# Side-chain variants of a minibinder against monooxygenase ydhR

The target was the bacterial monooxygenase ydhR: MSVILQFDFELPPEVLGDALTASAQDLAKSITQEPGFIAKIWTENLQTGDAGGLYLFEDEASALKYAEMHSVRAVQMGGVNPRFKIYTVNKTLSGITSGDKFTRILAE

The starting design was a 91-residue minibinder: SMEEKLRKLKLVIEFHKRMRPFMPDPKDIYQVLKIILSAAQEIKEDGGEALQEVLDDLREALEEVEEIRERLEEEGIDVSDFIEELREVVS

Every structure and every effect on binding described here was predicted by computation, and none was measured.

## The binder's loop and its flanking helices

The first mutant, D25E, was predicted to impair binding. Binder residue D25, in the loop between helices 1 and 2, made a backbone hydrogen bond to target D26 despite their like charges. Glutamate kept both the bond and the charge, and its longer side chain pressed against D26, which may have increased repulsion. Binder K27 also came close to the similarly charged target K29. The starting design remained the parent sequence.

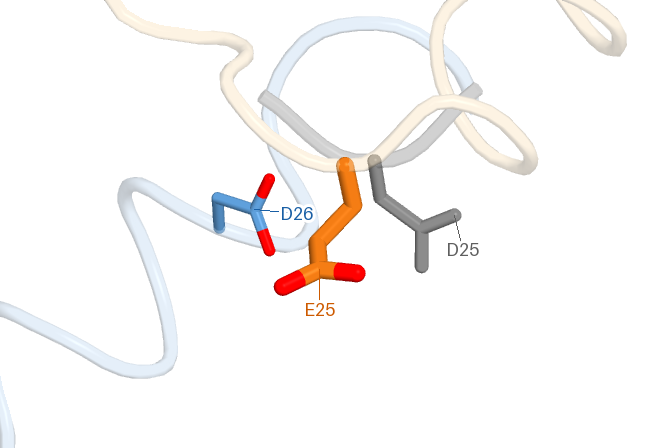
Binder mutation D25E beside target D26, with the old side chain in gray, the new one in orange and the target in blue. These views use one predicted model apiece and draw its polar contacts as dashes; some don't hold up in repeat predictions, and the text doesn't count them.

With R7M/D28Q, the modelled interaction got stronger. In helix 1, methionine gave up the salt bridge from R7 to target E14. In helix 2, glutamine replaced a negative charge near target D26 and rested against both Q25 and D26. Relief of repulsion was a plausible explanation, although this mutant alone could not separate the two mutations. It became the parent sequence.

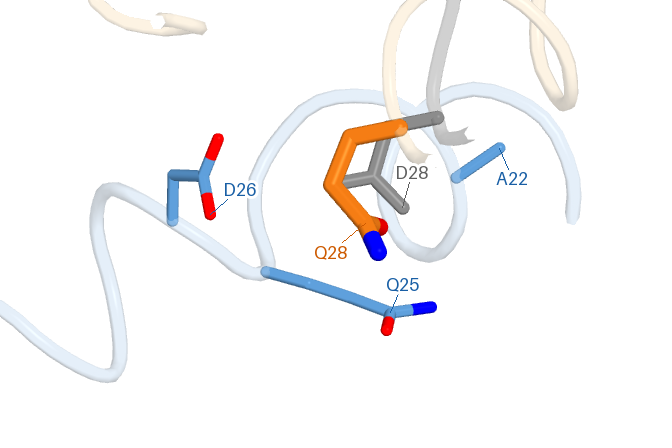
Binder mutation D28Q with target A22, Q25 and D26.

M23N/Q31S was less likely to bind, by the model. M23 in the loop had lain against target S23, and Q31 in helix 2 had hydrogen-bonded to target Q25. Both shorter replacements only grazed the target, so either loss could have been responsible. The pair was dropped.

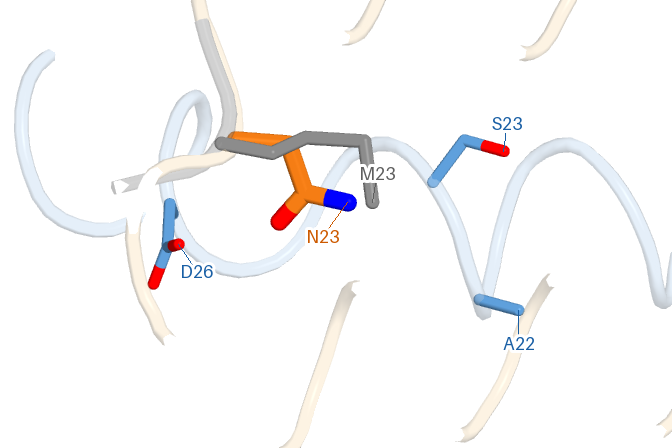
Binder mutation M23N with target A22, S23 and D26.

## The central face of helix 1 and the adjoining loop

R18W/M19H was predicted to impair binding severely. Binder R18 had rested on target M77 and G78, and M19 on target S23, A24 and M77. Tryptophan reached target L27, R73, Q76 and M77, while histidine hydrogen-bonded to the backbone of S23 but left M77. The binder shifted, and its F22 came away from target R73 and M77. The new rings apparently could not fit the original arrangement, and neither was kept.

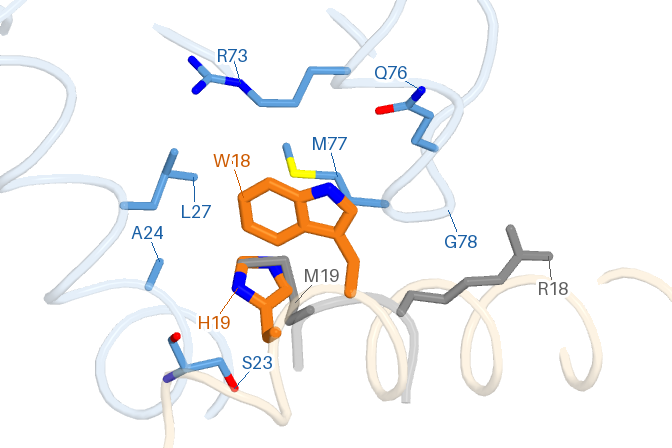
Binder mutations R18W/M19H with target S23, A24, L27, R73, Q76, M77 and G78.

For R18L/M23H, the modelled interaction was far weaker than that of the parent sequence. The mutations replaced long, flexible side chains that had met target M77, G78 and S23 with a branched chain and a polar ring. The binder could no longer be placed reliably, so no new contacts were available to show which mutation mattered more.

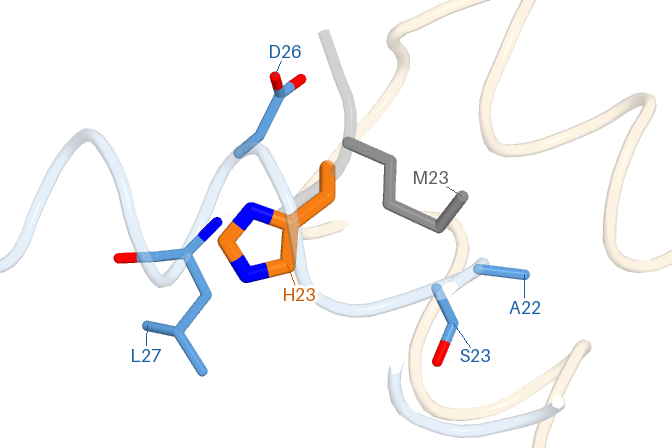
Binder mutation M23H with target A22, S23, D26 and L27.

M19N/M23Y was also much less likely to bind, by the model, and its position on the target was uncertain. The two methionines had covered target S23, A24 and M77 between them. A short amide may have been too polar for this patch, or tyrosine too bulky beside it. Both methionines stayed.

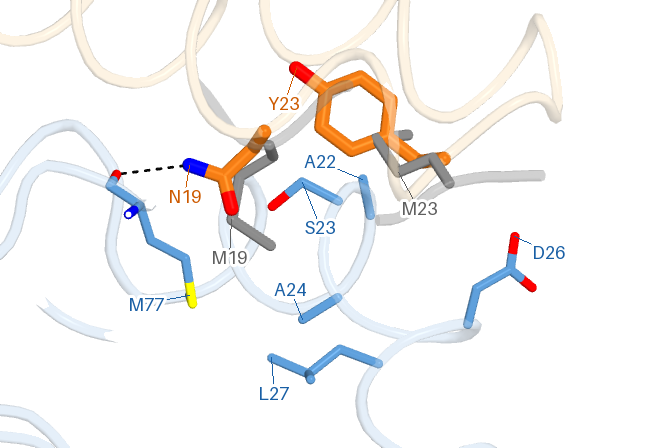
Binder mutations M19N/M23Y with target A22, S23, A24, D26, L27 and M77.

The single mutation V12W greatly weakened the modelled interaction and was rejected. V12 in helix 1 had only brushed target E14, V15 and A19, yet tryptophan left the binder without a dependable placement. A lightly contacting residue can still occupy a confined space, and this one probably had no room for an indole ring.

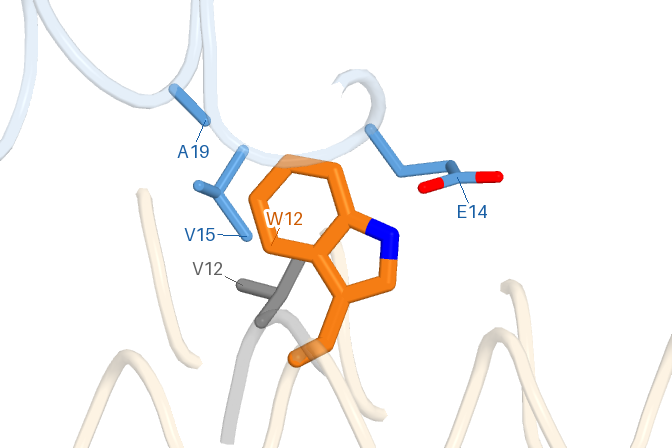
Binder mutation V12W with target E14, V15 and A19.

M19T was predicted to impair binding. Threonine still touched target M77 but lost S23 and A24, and a new hydrogen bond from binder Q28 to the backbone of target A22 did not compensate. The short, branched side chain seemed unable to span the patch as methionine had, and the parent sequence kept M19.

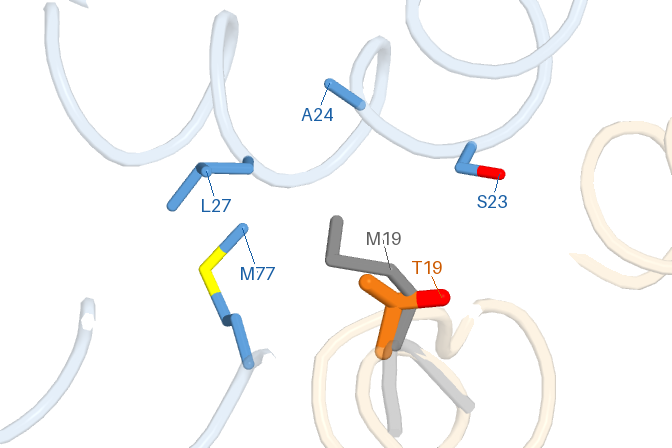
Binder mutation M19T with target S23, A24, L27 and M77.

## Helix 3 and the edges of the interface

E67S left predicted binding essentially unchanged. Neither glutamate nor serine at this helix 3 position made lasting contact with the target, which probably explained why removing the charge mattered so little. The mutation was not carried forward.

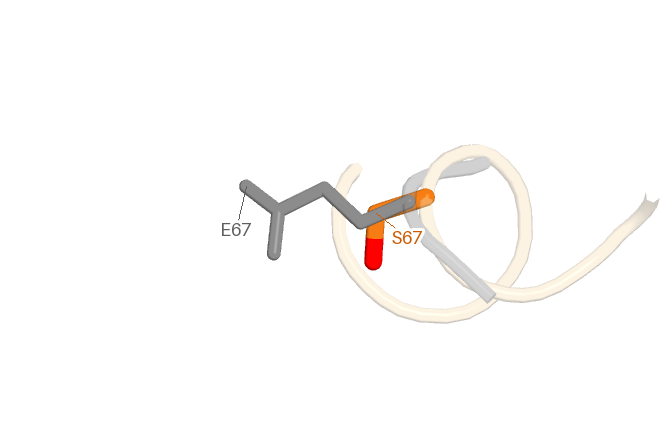
Binder mutation E67S, with no target residue near enough to be drawn.

L11A/Q31E was about as likely to bind as the parent sequence, by the model. Binder L11 in helix 1 had leaned on target P12 and E14, which alanine scarcely reached, and glutamate at position 31 lost the hydrogen bond to target Q25. Meanwhile, binder V12 settled against target A19. The lost contacts appeared dispensable, although offsetting effects could not be excluded. Neither mutation was retained.

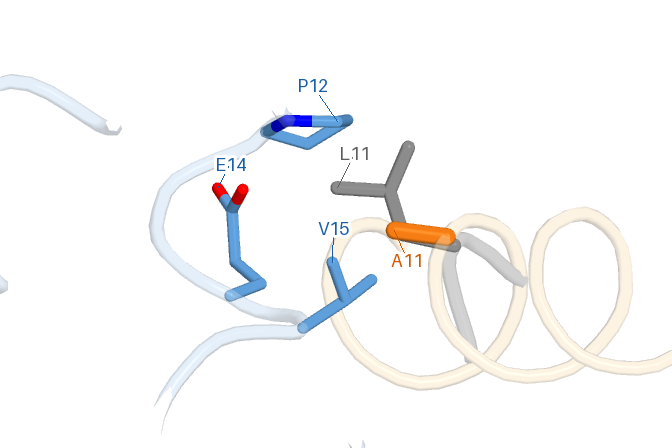
Binder mutation L11A with target P12, E14 and V15.

The reversion M7R made no appreciable difference to the modelled interaction. It restored the salt bridge to target E14, but exposed ion pairs often yield little because water solvates the separate charges well. The result suggested that D28Q had supplied the earlier gain from R7M/D28Q. The parent sequence kept M7.

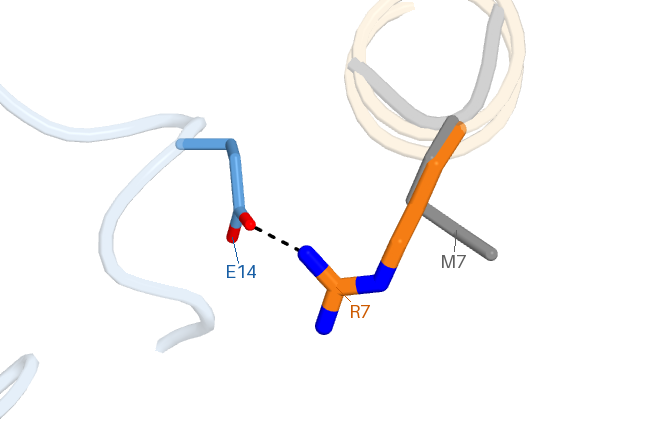
Binder mutation M7R with target E14.

M23R/Q31I was predicted to impair binding greatly, and no trustworthy complex emerged. Arginine put a charge where methionine had met target S23, and the isoleucine side chain could not hydrogen-bond to target Q25. Because L11A/Q31E had tolerated losing that bond, suspicion fell on position 23, although M23 was never mutated alone. The pair was discarded.

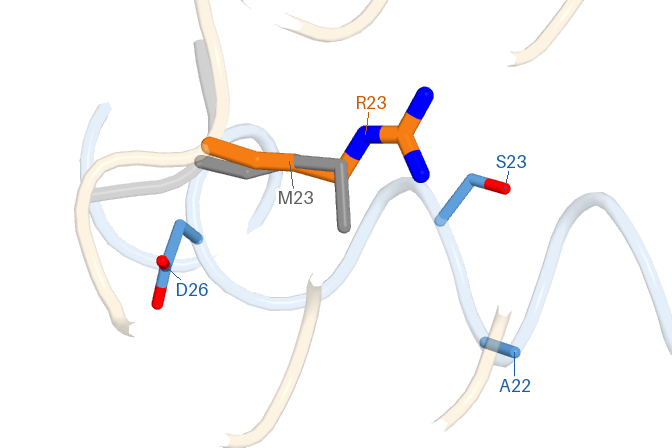
Binder mutation M23R with target A22, S23 and D26.

## The patch around target M77

With R18I, the modelled interaction got much weaker. Isoleucine touched target M77 and G78 just as arginine had, so the contacts did not explain the result. Arginine's reach, its charge or its greater tendency to form a helix may have mattered, and it stayed in the parent sequence.

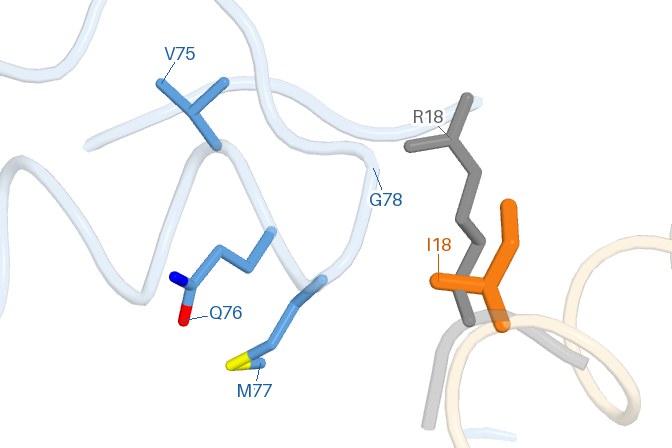
Binder mutation R18I with target V75, Q76, M77 and G78.

F22I made the binder far less likely to bind, by the model. At the end of helix 1, the phenylalanine ring had lain against target R73, Q76 and M77, whereas isoleucine met target L27 instead. A broad, flat ring presumably covered those long side chains in a way that a compact, branched residue could not. F22 was retained.

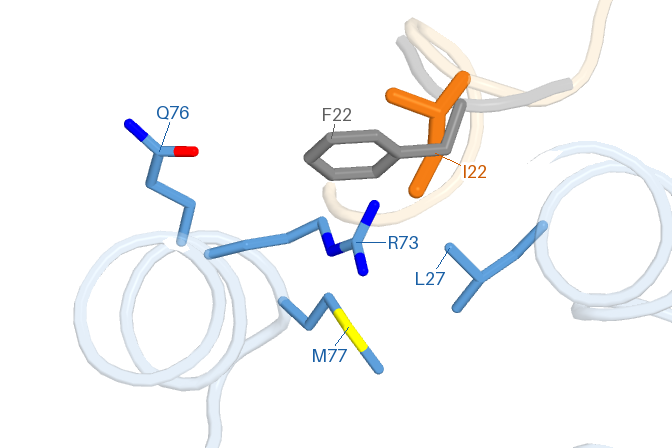
Binder mutation F22I with target L27, R73, Q76 and M77.

R18G was likewise predicted to impair binding severely and was set aside. Without a side chain, position 18 only skimmed target Q76 and M77. The binder moved, its K8 forming a salt bridge with target E14 and its L11 reaching target G78 and V80, while F22 lost target R73 and M77. Together with the tryptophan, leucine and isoleucine mutants, this suggested that the site suited a long, flexible, charged side chain.

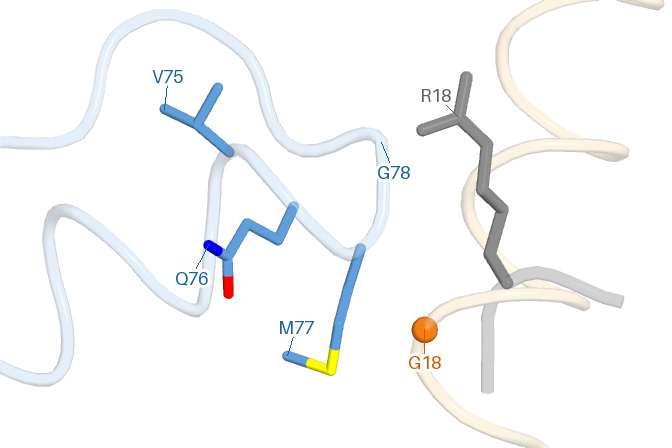
Binder mutation R18G with target V75, Q76, M77 and G78.

## The surroundings of target D26

Q28S was predicted to improve binding. Glutamine in helix 2 had rested against target Q25 and D26, whereas serine formed a hydrogen bond to D26. The series from aspartate through glutamine to serine was consistent with first removing repulsion and then giving the target's aspartate a small, neutral partner. This mutant became the parent sequence.

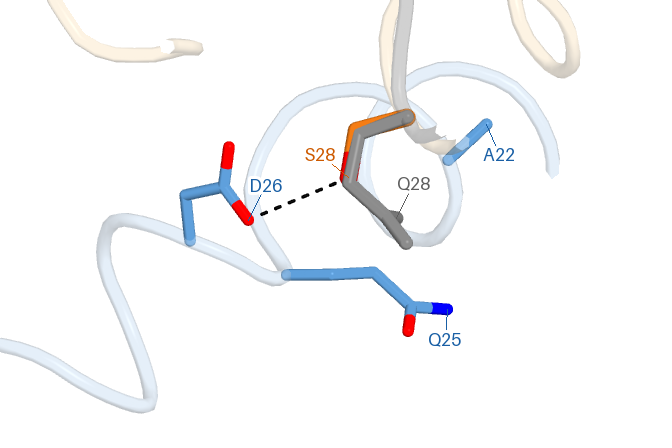
Binder mutation Q28S with target A22, Q25 and D26.

With P24E, the modelled interaction got stronger. Proline in the loop had simply sat against target D26, while glutamate made a backbone hydrogen bond to it. Proline lacks a backbone NH, so replacing it may have supplied a donor or let the loop relax, with the new charge perhaps incidental. The gain came even though binder S28 lost its hydrogen bond to D26 and binder F22 lost contact with target Q76. The mutation was kept.

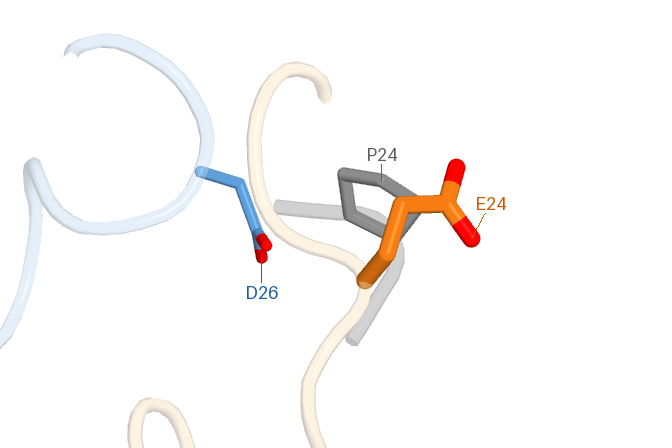
Binder mutation P24E with target D26.

## The interface as a whole

The best design carried R7M/P24E/D28S relative to the start and was, by the model, far more likely to bind.

Its sequence was: SMEEKLMKLKLVIEFHKRMRPFMEDPKSIYQVLKIILSAAQEIKEDGGEALQEVLDDLREALEEVEEIRERLEEEGIDVSDFIEELREVVS

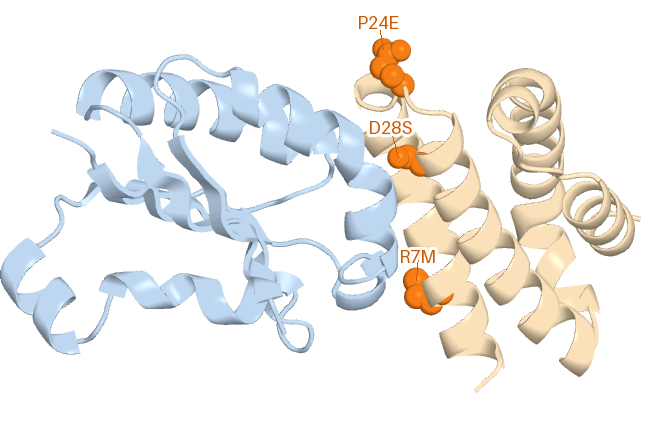
The whole final complex, with the target in pale blue, the binder in pale orange and the side chains that differ from the start as orange spheres.

The predictions favored an interface built on helix 1 and the loop after it. The preferred side chains were arginine at binder position 18 against target M77 and G78, a long nonpolar methionine at 19 across target S23, A24 and M77, an aromatic ring at 22 against target R73, and probably methionine at 23 against target S23. Binder F15 covered target L11, V15, L20 and S23, while binder V32 and I35 added nonpolar contacts from helix 2, although these three were never varied.

Around target D26, the predictions favored backbone hydrogen bonds from binder positions 24 and 25 and a small, neutral, polar residue at 28. Binder positions 7, 11 and 67, and probably 31, tolerated some change. The predictions argued against a bulky residue at 12, a longer acid at 25, an acid at 28, and replacing the central side chains at 18, 19, 22 and 23 with residues of very different reach or shape.